Client: My target is a bacterial ABC transporter ATP-binding protein: MLTIANLSVRYRRNLALSEVNLAVEPRRIVGIIGPNGAGKSTLIKAVLDLIPAGGKVTLDGRPLRQQLHRVAYVPQRTAVDWDYPATVADVVMMGRCRHIGWLRRPGRPDREAVKSALERVGMTEYANRQIGELSGGQQQRVFLARALAQQADWLFLDEPFVGVDQTTEAVLFAIFRQLRDEGKTLLVVNHDLGEAVDHYDDILLLRNRVIAFGPREDVFTEANLAAAYGGLPGRFVYSGGGR

My starting minibinder is: SSKEILEKQFKEFLREAQEYLRENKDSDNAEEYEDLLYAVMFIFEYLMFSKSKEDKLKVAKKLLEYLKKIEEIDPEISDVIEEFADALDDYVNE

Structure prediction before any mutation:
Amino acid sequence: MLTIANLSVRYRRNLALSEVNLAVEPRRIVGIIGPNGAGKSTLIKAVLDLIPAGGKVTLDGRPLRQQLHRVAYVPQRTAVDWDYPATVADVVMMGRCRHIGWLRRPGRPDREAVKSALERVGMTEYANRQIGELSGGQQQRVFLARALAQQADWLFLDEPFVGVDQTTEAVLFAIFRQLRDEGKTLLVVNHDLGEAVDHYDDILLLRNRVIAFGPREDVFTEANLAAAYGGLPGRFVYSGGGR
Amino acid sequence: SSKEILEKQFKEFLREAQEYLRENKDSDNAEEYEDLLYAVMFIFEYLMFSKSKEDKLKVAKKLLEYLKKIEEIDPEISDVIEEFADALDDYVNE
């Protein structure tokens, strides 16, 4: 169980996150949803101890910062420098650095993990391709493959659907369901309120603080959406029977 | 380049840290030390792929916190950490 207690992040005079309290059960696909500037990416970075933050984050009763081998992080694609001279296989192999040992070369288990990860995301034929030559959807699959090669229990994905088409999105959600069924837990930052929300087991609705957390039906009330967005998104306002 | 220099200093840091682990595998601090090394690697990997200078500066602060904790366990690594920290500062302020 991932437990977040009084997590806070301040940028100069502004609280990017204010007293976030959350408990995430394992074996869930959790959607982190809210408007731009709600602190969604900041939450992931703070939980993973990538930025200064107040509060505590524990995994199974111990500090998460002492268990980072159990987590994989897929950063937002636009936050990544893709003008790096690396092949797809090279990038996916980076997920093995913790298993290889310090300054060792990859062995057979590492090569098998990379091959398996590429197969799972449908990128095997691109293994020798330069990462910068790929489409946005293909780049996302490669970073997901890198996270899979790591074989972590907890996956944190920052806006994995930006710049990908509906076909790629469907493939990604199918992979997420397979990972959950294998015992993994996924936290996915997304700002789409459409049909994609039906793929999550739980929703965290965020506006610099926790507005609501739980099943879609309990989270997507008129009051909660007003608190998060300052008014209902048009899609929810016009749908008399579907949200 | 400052990125290449930083990568070189990171590899030298890892070499020294690995030697400590081999020599101290049975110490009371071995598990804590290894956990700190995983954190340094996790943070460094994120830093090297980051595009934003603001993100690099924040991430570098966390990296230095972990390096200080490693230095507290193994004071003999201080010179290597100092060189790594200097290269880190040059890189993130470029």

Consultant: Every structure and binding effect here is a computed prediction, not a measurement.

Client: Should Q18M/F42Q be avoided?

Consultant: Not necessarily; it is predicted to be neutral, and the parent stays. On binder helix 1, Met18 still touches the target's Trp102 but loses glutamine's hydrogen bond to its backbone. On helix 2, Phe42 lies against target Leu48, Leu50, Leu68, Val71, Tyr73 and Arg98, whereas Gln42 reaches only Leu50. New polar contacts with target Asp81 and Lys45 may compensate.

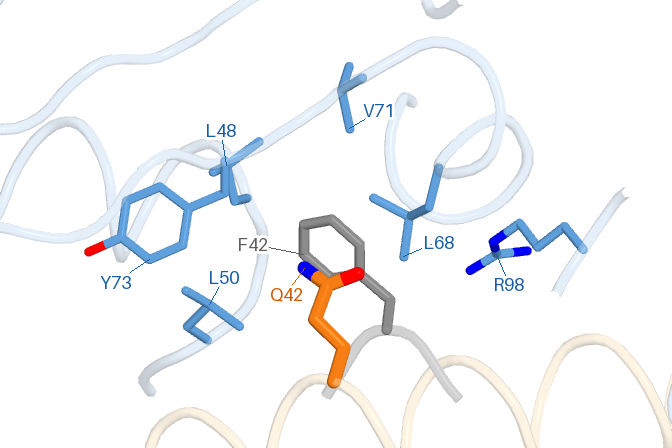
F42Q beside target Leu50, Leu68 and Tyr73, with the old side chain gray, the new one orange and target residues blue. Throughout, dashed lines are the polar contacts of just the one model drawn; the text counts only contacts that most of the models share.

Client: What is the impact of D35N on binding strength?

Consultant: Predicted strength decreases, so the change is dropped. Asp35, on binder helix 2, rests against target Gln66, but this candidate cannot be placed reliably on the target. Asparagine is nearly the same size, so the negative charge may matter.

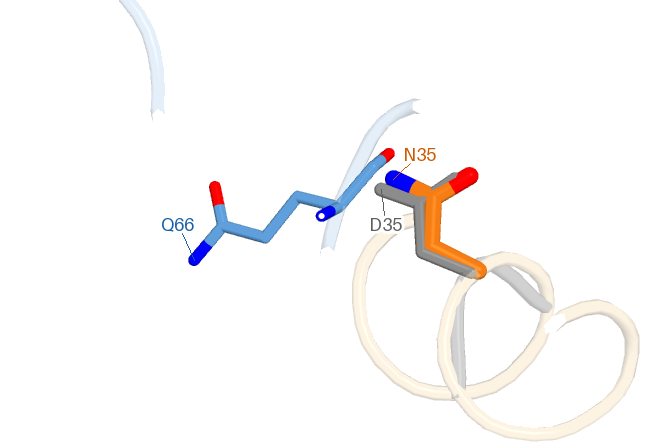
D35N overlaid on the parent's pose near target Gln66.

Client: Is F49Y/K51F/K62V affinity-enhancing, affinity-reducing or neutral?

Consultant: Affinity-reducing, by prediction, and it is set aside. In the parent, Phe49 nestles against target Val80, Met94 and Phe143, loop residue Lys51 pairs its backbone with target Ala79, and Lys62 forms a salt bridge with target Asp49. The candidate has no dependable binding arrangement. A hydroxyl in a greasy site or the missing bridge could be responsible.

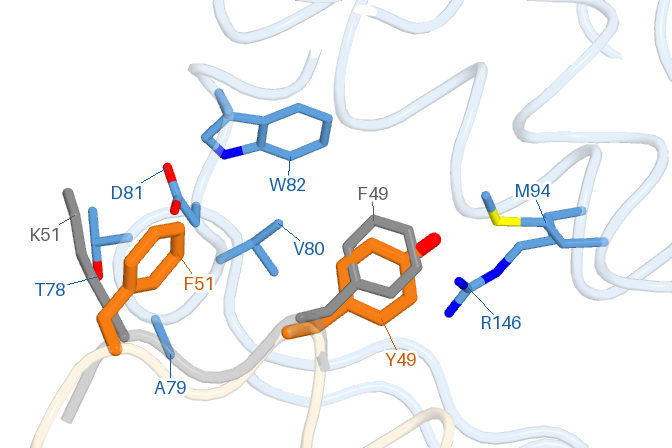
F49Y/K51F overlaid on the parent's pose near target Ala79, Val80 and Met94.

Client: If K58F were made, would binding suffer?

Consultant: No, predicted binding improves greatly, and this becomes the parent. On binder helix 3, Lys58 hydrogen-bonds to target Tyr11 and touches Ile51. Phenylalanine gives up the bond, touches both and adds Pro52. The ring suits these largely nonpolar neighbours, but removing a charge from among them may be what counts.

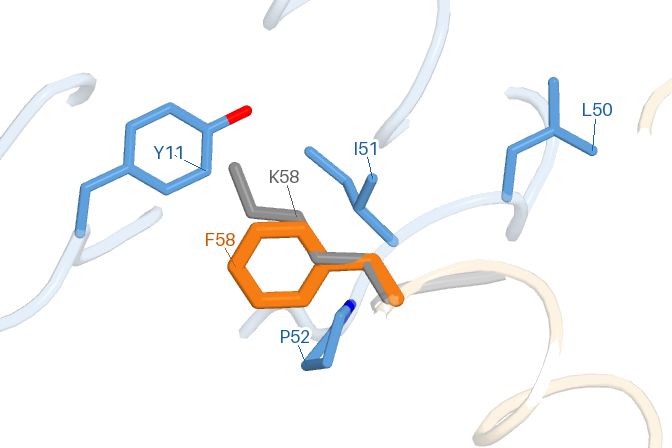
K58F beside target Tyr11, Ile51 and Pro52.

Client: What would F42Y/Y46A do to complex formation?

Consultant: It is predicted to be disfavoured, so the parent stays. The binder's Tyr42 gains a hydrogen bond to the backbone of target Leu48 but no longer reaches Tyr73. One helical turn along, Tyr46 covers target Leu50 and Tyr73, while alanine only grazes Leu50. Leaving Tyr73 uncovered may be the joint cost.

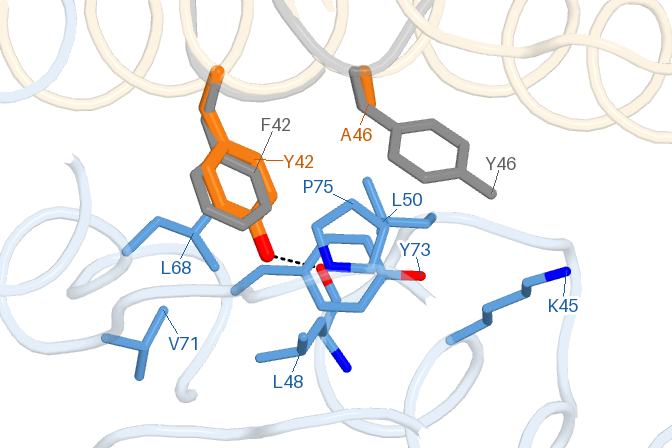
F42Y/Y46A beside target Leu48, Leu50 and Tyr73.

Client: Relative to the parent, would K3R/Q18S raise or lower binding?

Consultant: Raise it, the predictions say, and both changes carry forward. Binder Lys3 has a salt bridge with target Asp81 and touches Tyr84; arginine drops the bridge and lies against Tyr84 and Pro85, perhaps helped by its flat tip. Gln18 here only brushes target Leu103, whereas the smaller serine meets both Trp102 and Leu103. Either change could supply the gain.

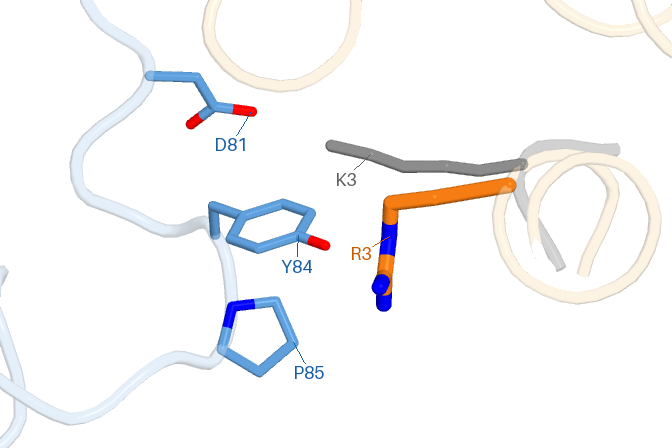
K3R beside target Asp81, Tyr84 and Pro85.

Client: Should F58N be avoided?

Consultant: Not necessarily; predicted binding is about the same, though the parent keeps Phe58. Asparagine loses target Tyr11 but retains Ile51 and Pro52, and binder Lys62 now touches Pro52 too. Since a small polar residue serves as well as a ring, the earlier gain probably came from removing lysine.

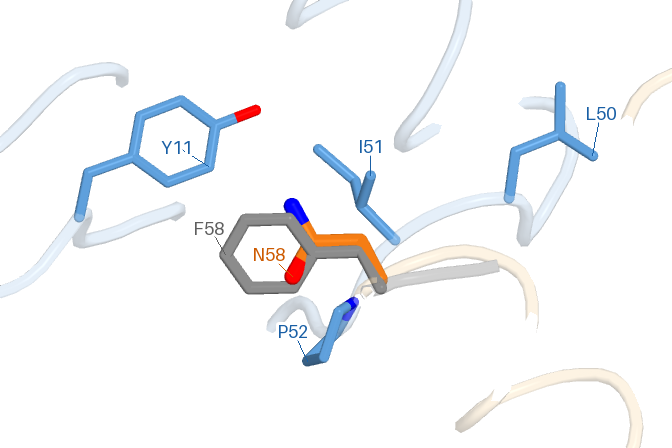
F58N beside target Tyr11, Ile51 and Pro52.

Client: How does M41F/F42R/F49V affect binding strength?

Consultant: Predicted strength falls sharply, and none is kept. Binder Phe41 touches target Cys97 and Trp102 just as methionine does. Arg42 trades phenylalanine's hydrophobic contacts for a hydrogen bond to the backbone of target Val71. Val49 keeps target Val80 and the backbone bond with Asp81, but loses Tyr84, Val91, Met94 and Phe143. Stripping two hydrophobic patches at once is the likely cause.

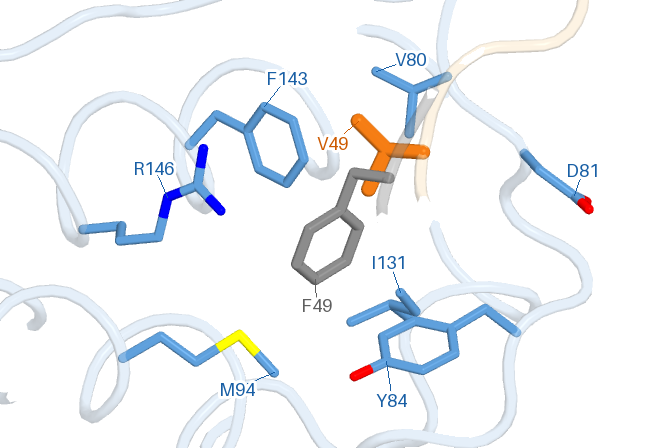
F49V beside target Val80, Met94 and Phe143.

Client: How would you classify L37M/A39L for affinity?

Consultant: As strongly affinity-reducing in the predictions, so the parent stays. On binder helix 2, Met37 touches target Trp102 as leucine does. Ala39 skims target Arg65 and Leu68, while leucine presses on Leu68. Binder Asp35, Phe58 and Lys62 each lose a contact, so the extra bulk may nudge the binder out of position.

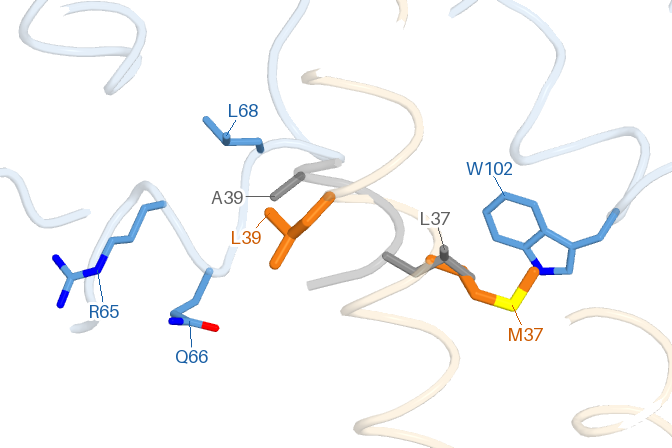
L37M/A39L beside target Arg65, Leu68 and Trp102.

Client: With F42W/F58L, would binding suffer?

Consultant: Yes, it is predicted to, and the pair is dropped. Binder Trp42 keeps phenylalanine's partners and adds target Ala72 and Tyr73, while Leu58 retains Tyr11, Ile51 and Pro52. Those contacts do not explain the decline. Position 58 tolerates asparagine, so I suspect tryptophan's size, though it is not tested alone.

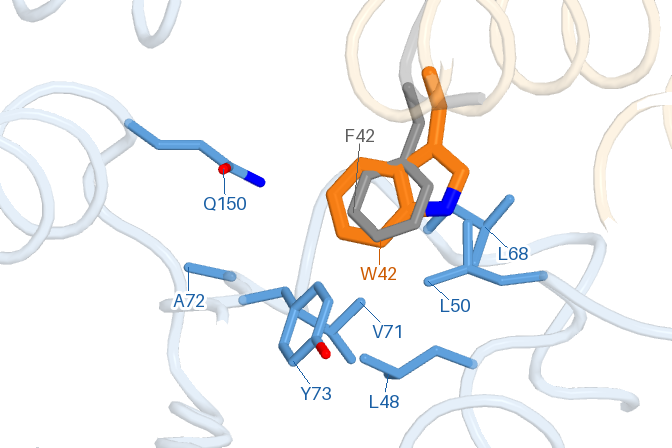
F42W beside target Leu48, Val71, Ala72 and Tyr73.

Client: What do you predict for complex formation with F58M/K69R?

Consultant: It should be essentially unaffected, and the parent is retained. Binder Met58 covers the same target residues as phenylalanine: Tyr11, Ile51 and Pro52. Binder Lys69 sits near the like charge of target Arg65, whereas arginine has no lasting contact. Relieving that possible repulsion brings no evident gain.

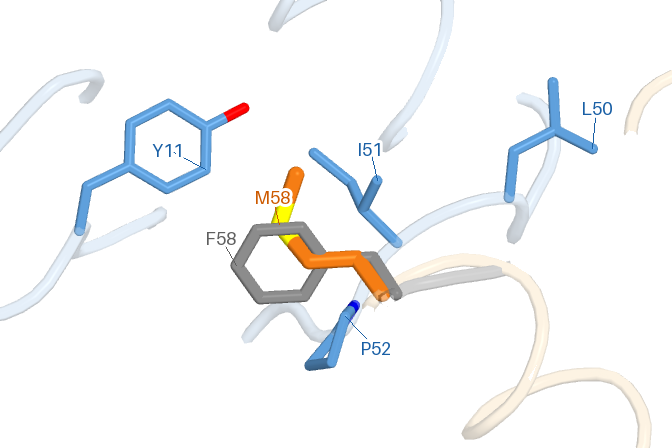
F58M beside target Tyr11, Ile51 and Pro52.

Client: Would F42W/F58L/Y66L be expected to raise or lower binding?

Consultant: Lower it greatly, by prediction, so it is discarded. Binder Trp42 now hydrogen-bonds to the backbone of target Leu48, and Leu58 touches only Tyr11. Binder Tyr66 hydrogen-bonds to target Asp49 and leans on Arg65; leucine does neither. Y66L is the only addition to the earlier F42W/F58L pair, so the deeper drop suggests that tyrosine matters.

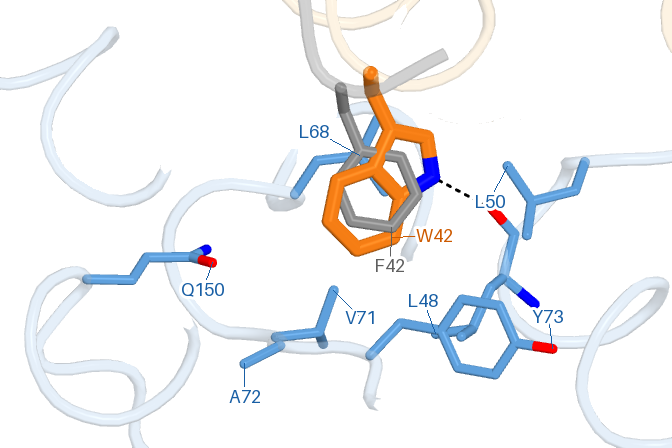
F42W beside target Leu48, Leu50 and Ala72.

Client: Should L14R/D35E/A39K be avoided?

Consultant: Yes, predicted binding drops steeply, and the parent stays. Binder Arg14 makes firmer contact with target Trp102 than leucine, but Glu35 holds target Gln66 more loosely than aspartate. Lys39 reaches target Leu68 and brings a positive charge up to Arg65. Repulsion and crowding there are plausible, though the three changes cannot be separated.

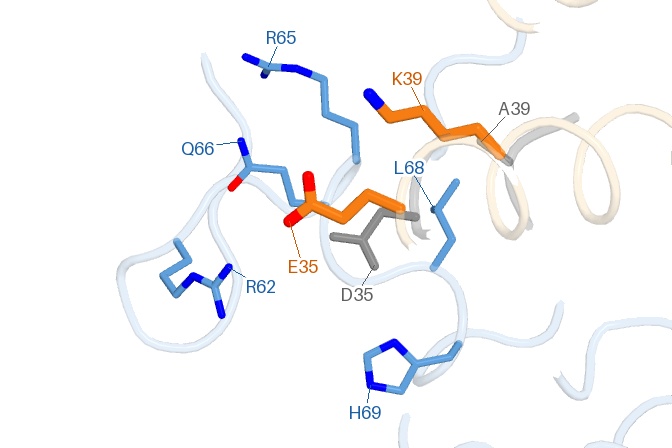
D35E/A39K beside target Arg65, Gln66 and Leu68.

Client: What impact does F84L have on binding strength?

Consultant: Predicted strength is about unchanged, and it is not adopted. Neither side chain at this spot on binder helix 4 makes sustained contact with the target. Binder Arg3 slips off target Pro85 at no apparent cost.

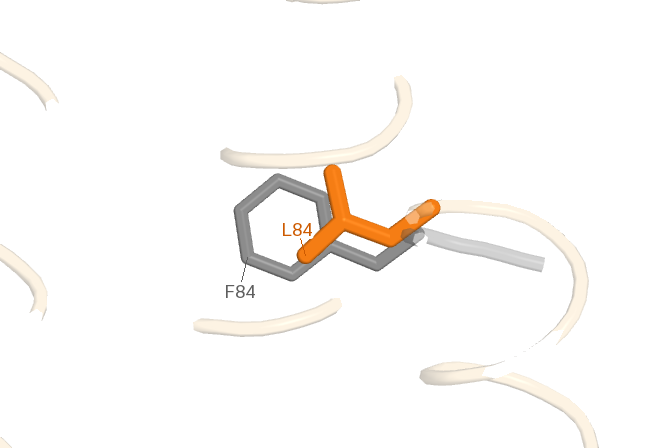
F84L, with no target residue near enough to draw.

Client: Does S50Y count as affinity-enhancing, affinity-reducing or neutral?

Consultant: Strongly affinity-reducing, as modelled, so serine stays. This binder loop residue lightly touches target Ala79 and Asp81. Tyrosine sits against Ala79, but binder Tyr46 loses target Leu50, and Phe49 loses target Tyr84. The large ring probably dislodges its neighbours.

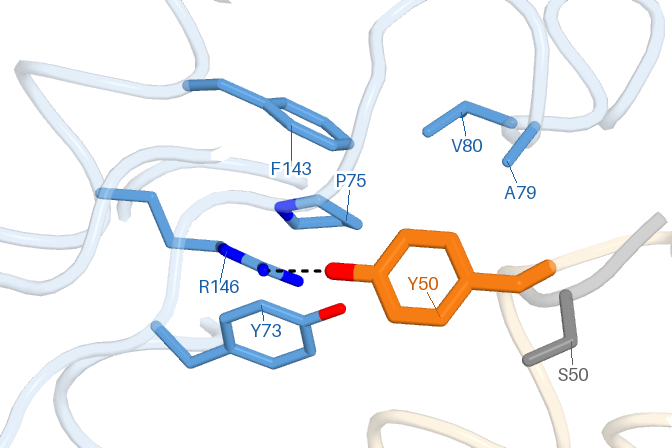
S50Y beside target Ala79, Val80 and Arg146.

Client: If Y46V/F58N/E76D were made, would binding suffer?

Consultant: No, it is predicted to improve, and this becomes the parent. Binder Val46 keeps tyrosine's contacts with target Leu50 and Tyr73, Asn58 touches only target Ile51, and position 76 stays off the interface. F58N alone is neutral, so a more compact fit by valine is my guess, though no candidate isolates it.

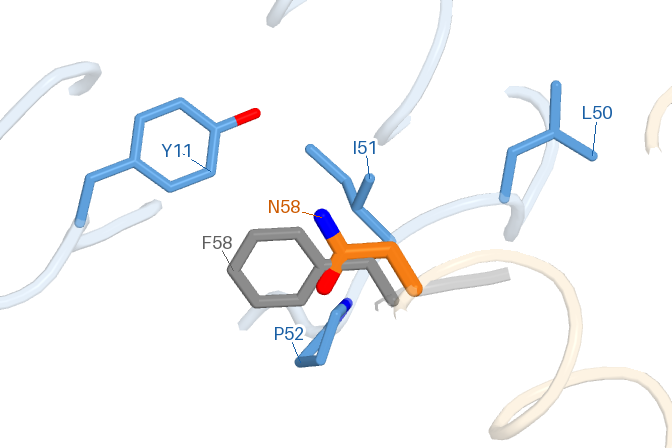
F58N beside target Tyr11, Ile51 and Pro52.

Client: What would F13M/I43V mean for complex formation?

Consultant: It is predicted to be unaffected, and neither change carries forward. Binder position 13 makes no regular target contact with either residue, and Val43 grazes target Leu50 just as isoleucine does. Both swaps preserve hydrophobic character at peripheral sites.

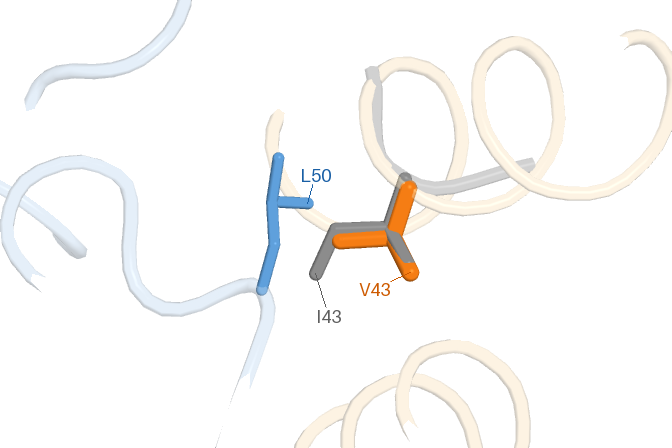
I43V beside target Leu50.

Client: Against the parent, would R15Y/E16R/K51E raise or lower binding?

Consultant: Lower it substantially, the predictions say, so it is rejected. Binder Tyr15 gains a contact with target Leu103, and position 16 remains out of contact. Glu51 preserves the backbone bond with target Ala79 but loses lysine's contacts with Val80 and Asp81. A negative charge near Asp81 is a plausible cause, though not an isolated one.

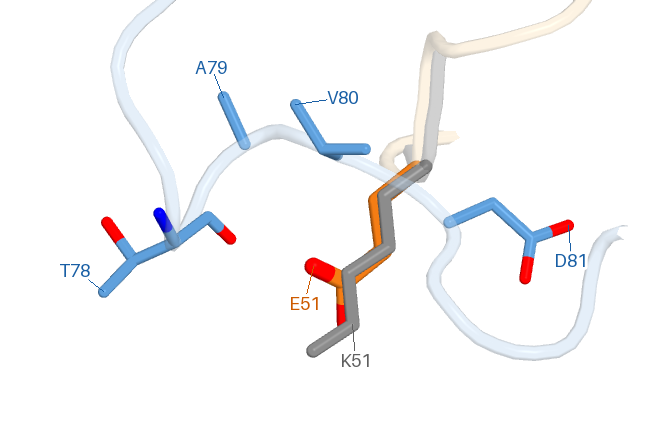
K51E beside target Ala79, Val80 and Asp81.

Client: Which design comes out best?

Consultant: The one carrying K3R/Q18S/Y46V/K58N/E76D. It is predicted to bind far better than the start, with a confidently modelled interface: SSREILEKQFKEFLREASEYLRENKDSDNAEEYEDLLYAVMFIFEVLMFSKSKEDKLNVAKKLLEYLKKIEEIDPDISDVIEEFADALDDYVNE

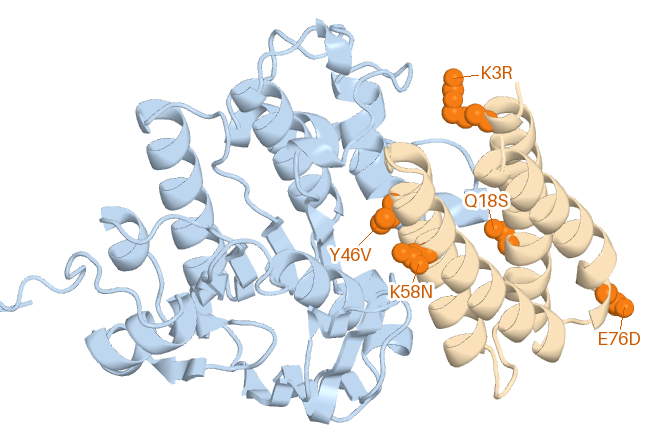
The final complex, with the target pale blue, the binder pale orange and side chains that differ from the start as orange spheres.

Client: What does this target want from a binder?

Consultant: The predictions favour a hydrophobic face on binder helix 2. Phe49 meets target Val80, Met94 and Phe143, while Phe42 and a compact Val46 cover target Leu50 and Tyr73. Binder Leu37 and Tyr38 lie against target Trp102, joined by Ser18 from helix 1, and Arg3 rests on target Tyr84.

Around that face, they favour matched polar groups: binder Asp35 near target Arg62 and Gln66, Lys51 beside target Asp81, and Lys62 and Tyr66 at target Asp49. Binder position 58 accepts phenylalanine, asparagine or methionine, and fares worse with lysine.

The clearest things to avoid are asparagine at binder position 35 and a bulky ring at 50. On evidence from combined changes, the predictions also favour keeping 39 small, keeping Phe49 and Tyr66, and avoiding tryptophan at 42 and glutamate at 51.